Substitutions in a minibinder designed against a Flavobacterium META domain protein

The target is a META domain-containing protein from Flavobacterium, or possibly one domain of it: MMNPKSLVIPFFTILTISSCEPTSIKNTETKSISNSGGAISLDITNKTWKITLINSESITGNPTDFYLKLNSSTSSFESKAGCNQIIGKFQLKDNYISFSNSVSTKMYCFETMKLEDAFLSILSNTSKYIVIDSTKFILLKDDIVVAQFELEK

The starting design is an 85-residue helical minibinder: NDRSAIQARIEKLARAARKRIDELEASGGSRANARELRKLLAKLLLIRQRFRRSDDNDDDDRETLRELAEIRSTLLSIAAAIRKS

The two are predicted to dock like this:
């Protein structure tokens, strides 16, 4: 696996497209996590992000109840947008992100259940992210900002 | 009407940023320039969302116009850099 004579990154440039055929229009495959070729994947992984916007609603609640973490070593995420723990998998490629296999606890939390449902829908439907700076990124659906995150300090 | 003109300016800048991003992706151009253009696009999309929710307010509209002018200036600089590469 290391033939560093050629200085290229031979293996992961062609990293397995499972050749599934998700036939997304502009999206290519939701492939495994890329390394720092886009640099942007390293900017949002392995950090704790507080959720500051869900759709049109600004979030000022406790960061322990409104957060997202992306673990690059396991390609898994954990999150809360209310009282239920959400976990699942993610993939990053360039400016694209996808979330899959999301599982949530099922506590009934009247105050936050609309936000939780909205956030679960965002995770299922978002396809792009943009890192604005080292402390902030957004999720997009069709050029609409659907979520905003700020680095927890 | 002033707000309608501001909304149109936001949309025009967002289209220009997307167009340049698409051009870079199609030509295999600079990843750094594409990253900067995406940052500008993100700022524009956040301004658009904030502007649509806000009430008519001259001071807020003036600040929005200042932000748009800075974004336009940066967009033109990146566009010039793309033409040189």
């Amino acid at each position: 696996m290391m033939n560093p004579k050629s200085l290229v990154i031979p293996f992961f440039t062609i990293l397995t497209i499972s050749s599934c055929e998700p036939t997304s229009i502009k999206n290519t495959e939701t492939k495994s996590i890329s390394n720092s070729g886009g640099a942007i994947s390293l900017d949002i992984t392995n950090k704790t992000w507080k959720i500051t916007l869900i759709n049109s609603e600004s979030i000022t609640g406790n960061p322990t109840d409104f957060y997202l973490k992306l673990n690059s070593s396991t390609s898994s995420f954990e999150s809360k947008a209310g009282c239920n723990q959400i976990i699942g998998k993610f993939q990053l490629k360039d400016n694209y992100i996808s979330f899959s296999n999301s599982v949530s606890t099922k506590m009934y939390c009247f105050e936050t259940m609309k936000l939780e449902d909205a956030f679960l829908s965002i995770l299922s439907n978002t396809s792009k992210y943009i890192v604005i700076d080292s402390t902030k990124f957004i999720l997009l659906k069709d050029d609409i900002v659907v979520a905003q995150f700020e680095l927890e300090k | 009407n002033d707000r309608s003109a501001i909304q149109a300016r936001i949309e025009k800048l967002a289209r220009a940023a997307r167009k340049r991003i698409d051009e870079l992706e199609a030509s295999g151009g600079s990843r750094a320039n594409a990253r900067e253009l995406r940052k500008l696009l993100a700022k524009l999309l956040l301004i658009r969302q904030r502007f649509r929710r806000s009430d008519d307010n001259d001071d807020d509209d003036r600040e929005t116009l200042r932000e748009l002018a800075e974004i336009r200036s940066t967009l033109l600089s990146i566009a010039a850099a793309i033409r040189k590469s």

The site on the target combines nonpolar strand residues (Ile130, Ile132, Ile138, Leu140 and Val145) with polar loop residues (Asn55, Ser56, Asn95 and Asp143). The binder lays its second helix across this surface, and its first helix reaches in with Arg18. All the structures here are models, so every effect on binding should be read as a prediction. Each variant is compared with the parent sequence, the best design up to that point, and the substituted residues are always the binder's.

The first variant has histidine in place of Arg18, which forms a salt bridge with the target's Asp143, and leucine in place of Gln49, which hydrogen-bonds to the backbone of the target's Asn55. The pair is computed to be unfavorable. The binder adopts a different pose, with His18 against the target's Ile132 and Lys136, and Leu49 against its Asn95. Losing these polar attachments probably removes some of what sets the helix's position.

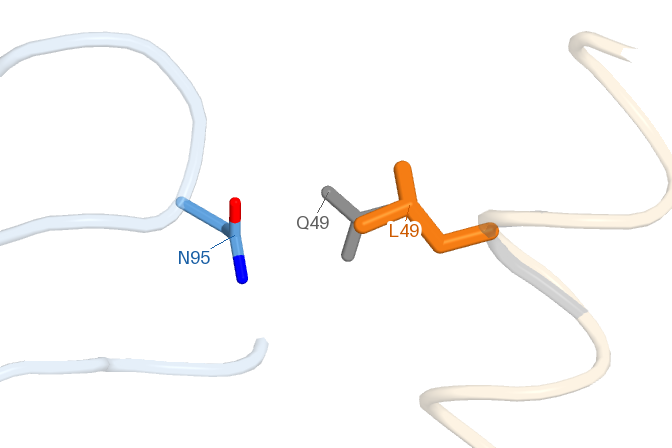
Leucine in place of Gln49 beside the target's Asn95, with the parent overlaid on the new pose; close-ups show old side chains in gray, new ones in orange and target residues in blue. In every panel, a dashed line is a polar contact in that particular model; the text follows the consensus of the predictions, so the two can differ.

Next come serine in place of Arg18, glutamine in place of Arg35 and lysine in place of Arg48. Arg35 rests on the target's Ile40, while Arg48 hydrogen-bonds to the backbone of Asp143, Arg18's partner. This combination is computed to be strongly unfavorable, and the binder cannot be placed reliably. Disturbing both arginines at Asp143 together may leave that loop poorly held.

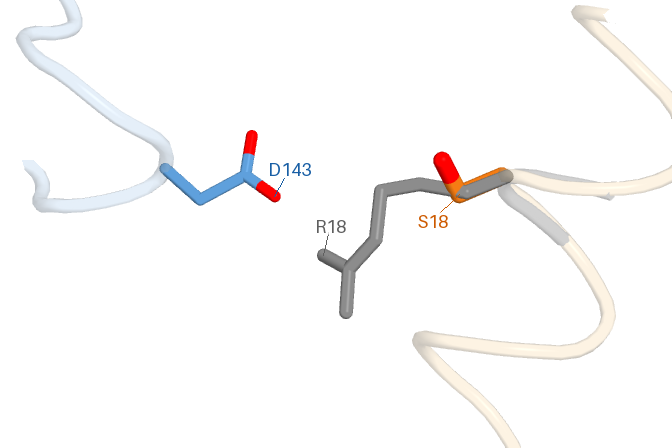
Serine in place of Arg18, overlaid on the parent pose near the target's Asp143.

Asparagine in place of Arg31, which grazes the target's Gly37 and Asp94, is paired with histidine in place of Arg38, which lies against the target's Asn95. The result is computed to be very unfavorable, with no dependable binding arrangement. Arg38 has the firmer contact and seems the likelier loss, although the two are not separated.

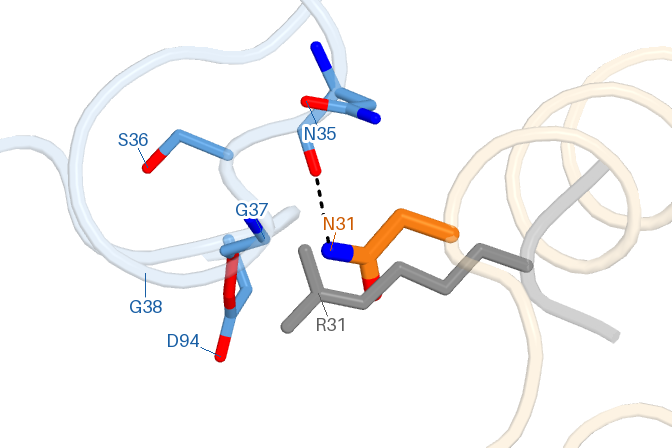
Asparagine in place of Arg31, with the target's Gly37 and Asp94.

Another variant takes tyrosine in place of Arg18 and methionine in place of Arg38, the partners of the target's Asp143 and Asn95. It is computed to be strongly unfavorable, and its position on the target is uncertain. Methionine keeps a long, flexible chain but has no guanidinium group, which may matter beside a polar loop.

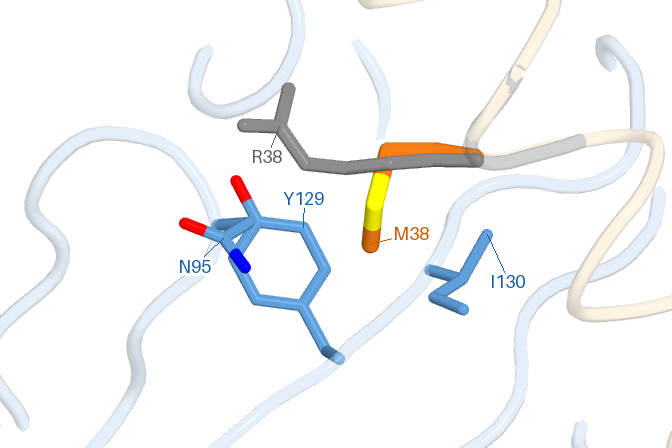
Methionine in place of Arg38, overlaid on the parent pose near the target's Asn95, Tyr129 and Ile130.

Ala42 faces the target's Ile130, Ile132 and Ile138, while Arg48 and Gln49 bond to the target backbone at Asp143 and Asn55. Putting isoleucine in place of Ala42, phenylalanine in place of Arg48 and valine in place of Gln49 is computed to be highly unfavorable. No credible complex emerges. Neither phenylalanine nor valine can make the side-chain hydrogen bonds, and isoleucine may be too bulky so close to the strands.

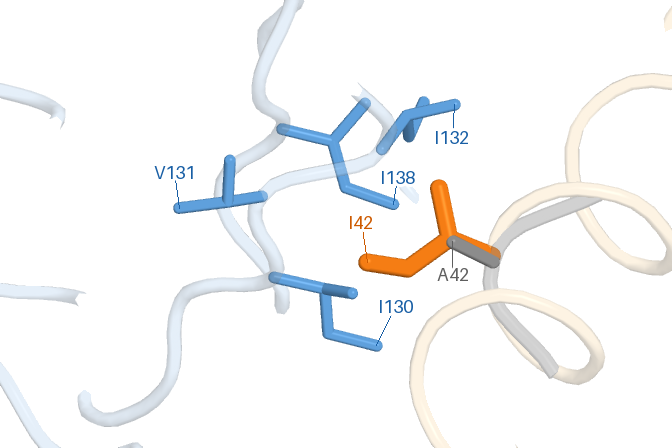
Isoleucine in place of Ala42, overlaid on the parent pose among the target's Ile130, Ile132 and Ile138.

The following variant has glycine in place of Ala42, opposite those same isoleucines, and lysine in place of Arg53, which brushes the target's Ser56. This is computed to be strongly favorable and becomes the parent sequence. The pose shifts, Gly42 meets the isoleucines only lightly, and Lys53 gains a hydrogen bond to the backbone of Ser56. Glycine usually costs helix stability, but removing the methyl group may let this helix seat better. The credit could belong to either substitution or both.

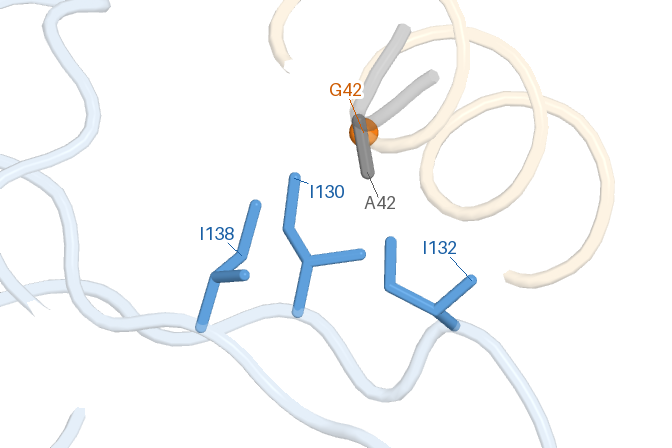
Glycine in place of Ala42, facing the target's Ile130, Ile132 and Ile138.

In this parent, Arg18 still pairs with the target's Asp143 but also lies near the like charge of the target's Lys128. Asparagine in place of Arg18, together with leucine in place of Arg38 at the target's Asn95, is computed to be very unfavorable. In the shifted pose Asn18 has no lasting contact, and Leu38 only skims the target's Asn95 and Ile130. Any relief of repulsion seems outweighed by an unpartnered Asp143 and a looser hold on Asn95.

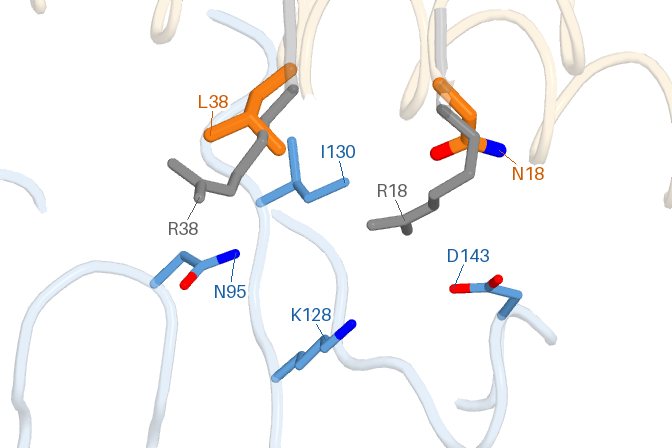
Leucine in place of Arg38 and asparagine in place of Arg18, with the target's Asn95, Lys128, Ile130 and Asp143.

Arginine is then tried in place of both Glu25, which makes no persistent target contact, and Lys39, which leans on the target's Ile132. The effect is computed to be about neutral, so the parent stays. Despite a shift in pose, Arg25 remains uninvolved and Arg39 keeps the Ile132 contact, presumably because lysine and arginine offer similar hydrocarbon stems.

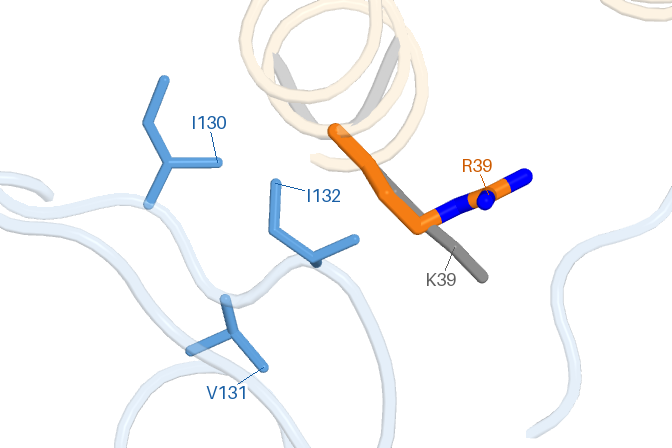
Arginine in place of Lys39 beside the target's Ile130 and Ile132, with the parent overlaid on the new pose.

Lys39 and Lys43 both flank the target's Ile132. A variant puts tyrosine in place of Lys39, isoleucine in place of Lys43 and tryptophan in place of Gln49, the partner of the target's Asn55. These substitutions are computed to be strongly unfavorable, leaving the binder without a well-defined position. Rings and branched chains may fit poorly where slender, flexible ones lay.

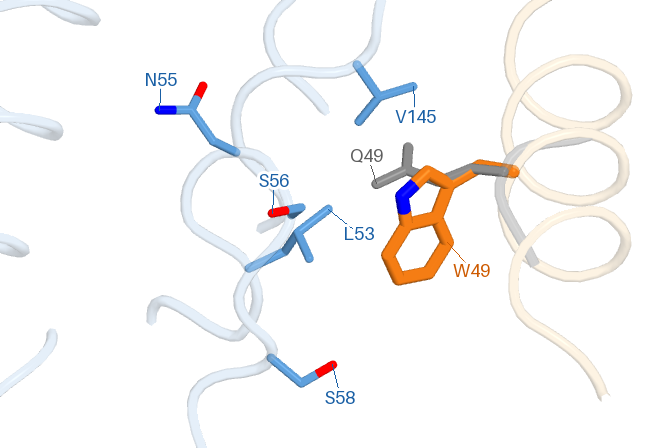
Tryptophan in place of Gln49, overlaid on the parent pose near the target's Leu53, Asn55 and Ser56.

Leu45 nestles against the target's Leu140 and Asp143, and Lys53 bonds to the target's Ser56. With tryptophan in place of Leu45 and valine in place of Lys53, the change is computed to be highly unfavorable. Trp45 keeps the old neighbors and adds the target's Ile130, but the binder shifts and Val53 loses touch with the target. The large ring may push the helix off its seat, so a broader contact need not be a better one.

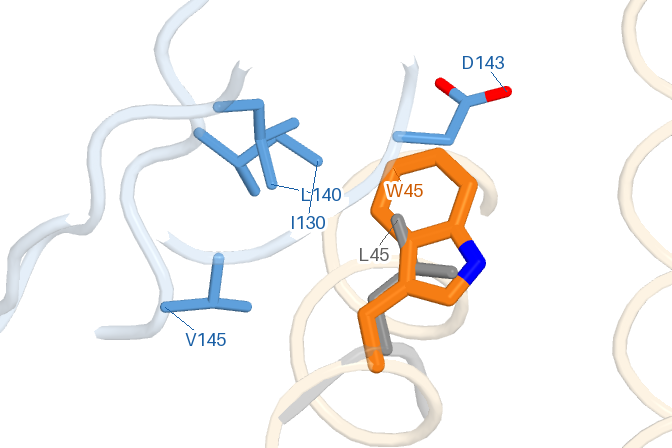
Tryptophan in place of Leu45 among the target's Ile130, Leu140 and Asp143, with the parent overlaid on the new pose.

The next variant has lysine in place of Arg35, which has no stable contact in this parent, and glutamate in place of both Lys39 (at the target's Ile132) and Lys53 (at its Ser56). It is computed to make little difference and is not kept. The pose shifts, with Lys35 still free and Glu53 resting on Ser56 without the hydrogen bond. Glu39 retains Ile132 and bonds to the backbone of the target's Asp133, though close to its negative charge. Positive charge thus appears dispensable at 39 and 53, which hints that Gly42 mattered more than Lys53 earlier.

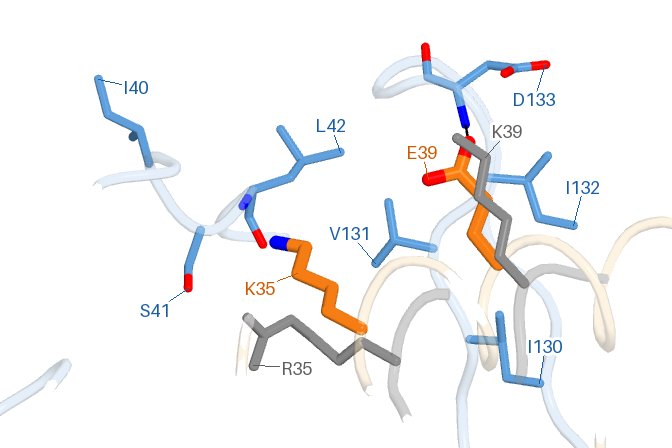
Glutamate in place of Lys39 and lysine in place of Arg35, with the target's Ile40, Ile132 and Asp133.

Isoleucine in place of Lys43, at the target's Ile132, now comes with asparagine in place of Leu45, at the target's Leu140 and Asp143. Together they are computed to be very unfavorable, and the model gives no trustworthy complex. A polar amide is probably a poor partner for Leu140, and both new residues suit a helix less well.

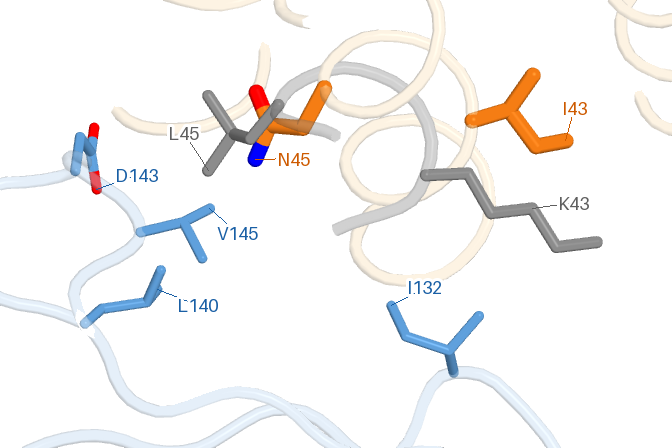
Asparagine in place of Leu45 and isoleucine in place of Lys43, overlaid on the parent pose near the target's Ile132, Leu140 and Asp143.

Both Arg18 and Leu45 contact the target's Asp143, and Leu45 also covers its Leu140. Lysine in place of Arg18 with threonine in place of Leu45 is computed to be strongly unfavorable. The binder's placement is again unresolved. Since lysine keeps the charge, suspicion falls on threonine, which is short and partly polar. Along with tryptophan and asparagine, it suggests a need for leucine's size and nonpolar character.

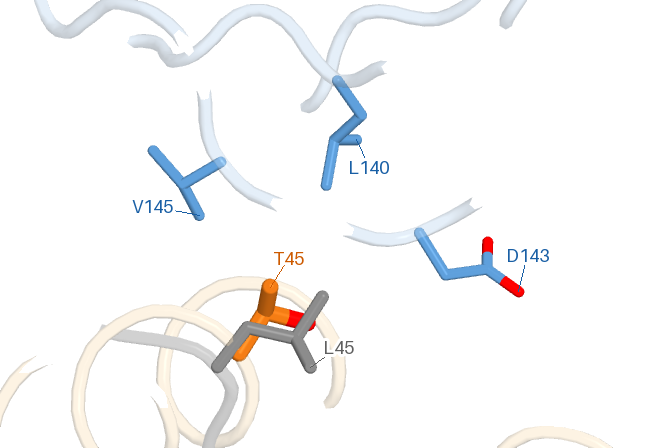
Threonine in place of Leu45, with the target's Leu140, Asp143 and Val145.

A further variant carries lysine in place of Arg38, against the target's Asn95, and aspartate in place of Lys43, against its Ile132. The outcome is computed to be highly unfavorable. Both contacts become marginal as the binder shifts, and a new one between its Leu41 and the target's Ile130 does not compensate. Aspartate probably has too little hydrocarbon for Ile132, and charge alone may not be enough at 38.

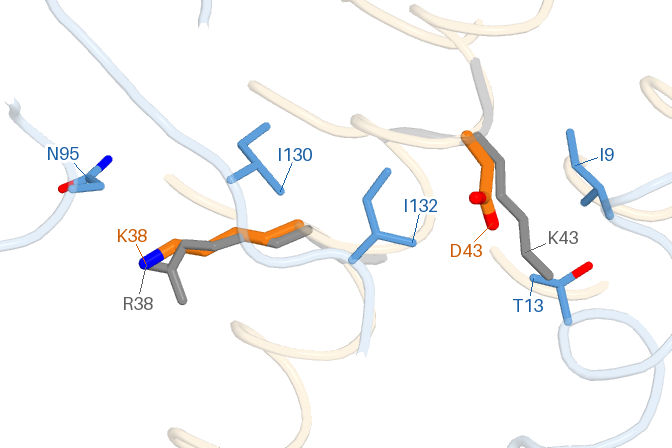
Lysine in place of Arg38 and aspartate in place of Lys43 near the target's Asn95, Ile130 and Ile132, with the parent overlaid on the new pose.

Leu46 sits among the target's Ile132, Ile138 and Val145, a helical turn from the Gln49 bond to the target's Asn55. Introducing lysine in place of Leu46 and phenylalanine in place of Gln49 is computed to be very unfavorable, with no convincing docking. The likely trouble is reversed chemistry: a charge faces the nonpolar patch, and a nonpolar ring faces the polar backbone.

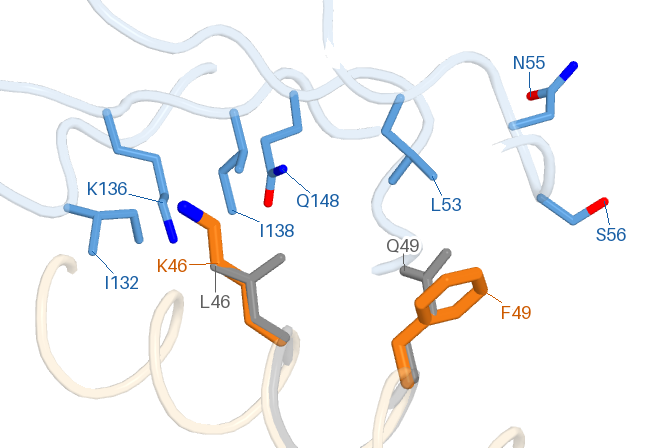
Lysine in place of Leu46 and phenylalanine in place of Gln49, overlaid on the parent pose near the target's Asn55, Ile132 and Ile138.

Serine in place of Lys39, alanine in place of Leu46 and glycine in place of Gln49 shorten side chains that reach the target's Ile132, its nonpolar patch and its Asn55. This set is computed to be strongly unfavorable, and no binding mode is well supported. Alanine probably leaves the patch underfilled, while glycine has no side chain to reach the loop.

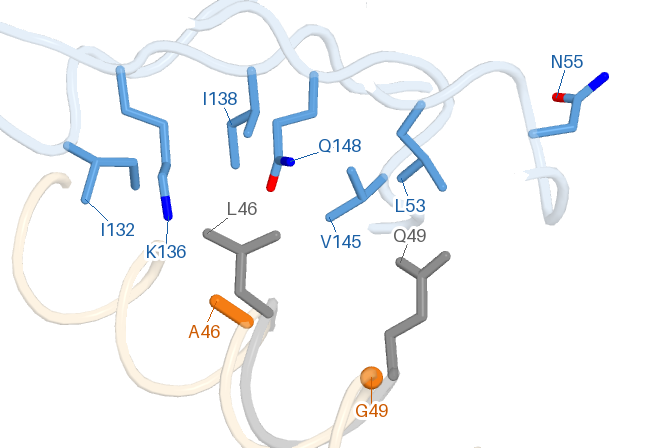
Alanine in place of Leu46 and glycine in place of Gln49, overlaid on the parent pose near the target's Asn55, Ile138 and Val145.

Next are asparagine in place of Arg18, arginine in place of Lys39 and lysine in place of Leu41. Arg18 lies by the target's Asp143 and Lys128, Lys39 meets its Ile132, and Leu41 has no consistent contact. The combination is computed to be favorable and becomes the parent sequence. After a shift in pose, Lys41 forms a salt bridge with Asp143, Asn18 hydrogen-bonds to it, and Arg39 stays on Ile132. Lys41 plausibly takes over Arg18's role without the repulsion from Lys128. Asn18 fared differently before, when Lys41 was absent and Arg38 was replaced, so its value probably depends on its companions.

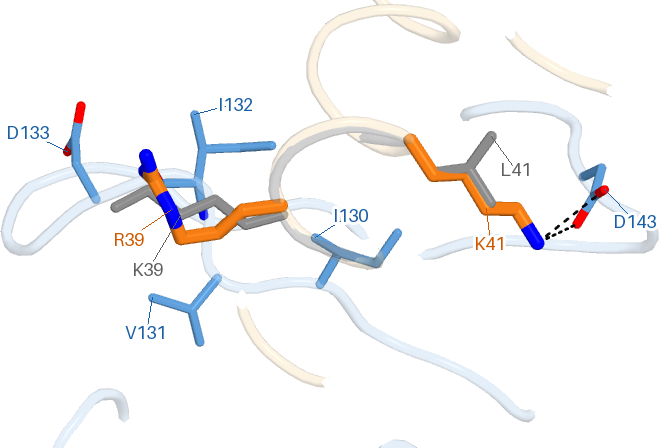
Arginine in place of Lys39 and lysine in place of Leu41, with the target's Ile132 and Asp143.

That parent receives proline in place of Ala32, which makes no regular target contact, and methionine in place of Gln49, still bonded to the target's Asn55. The pair is computed to be highly unfavorable, and the complex cannot be modeled with any assurance. Proline may distort the second helix, and methionine has about glutamine's length but lacks its amide.

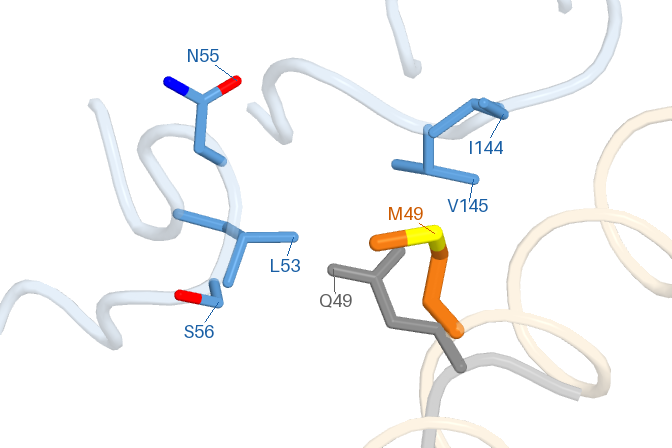
Methionine in place of Gln49, overlaid on the parent pose near the target's Leu53, Asn55 and Ser56.

The best design overall carries Asn18, Arg39, Lys41, Gly42 and Lys53. It is computed to be far more favorable than the start, and its interface is predicted with confidence: NDRSAIQARIEKLARAANKRIDELEASGGSRANARELRRLKGKLLLIRQRFRKSDDNDDDDRETLRELAEIRSTLLSIAAAIRKS

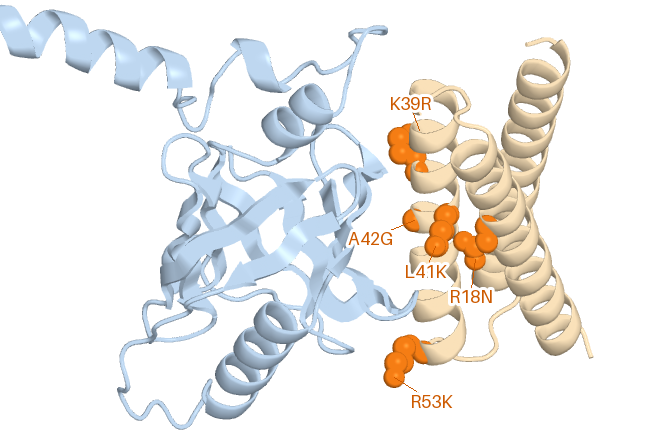
The whole final complex, with the target in pale blue, the binder in pale orange and the side chains that differ from the start as orange spheres.

The predictions favor a helix with a close-fitting nonpolar center and polar attachments around it, though no substitution was tested alone. At the center they favor the binder's Leu45 against the target's Leu140, and Leu46 against the target's Ile132, Ile138 and Val145, with minimal bulk at binder position 42. The target's Asp143 is best served by a positive partner, here Lys41, supported by hydrogen bonds from Asn18 and, to its backbone, Arg48. Keep the binder's Gln49 for the backbone of the target's Asn55 and Arg38 for its Asn95, since every variant replacing either is computed to be unfavorable.

Beside the target's Ile132, the models favor flexible, unbranched side chains: lysine at binder position 43, and lysine, arginine or glutamate at 39. Position 53 also appears to tolerate either charge. The predictions argue against enlarging position 42, changing the size or polarity of the central leucines, trading polar attachments for hydrophobic bulk, and putting proline in the binding helix.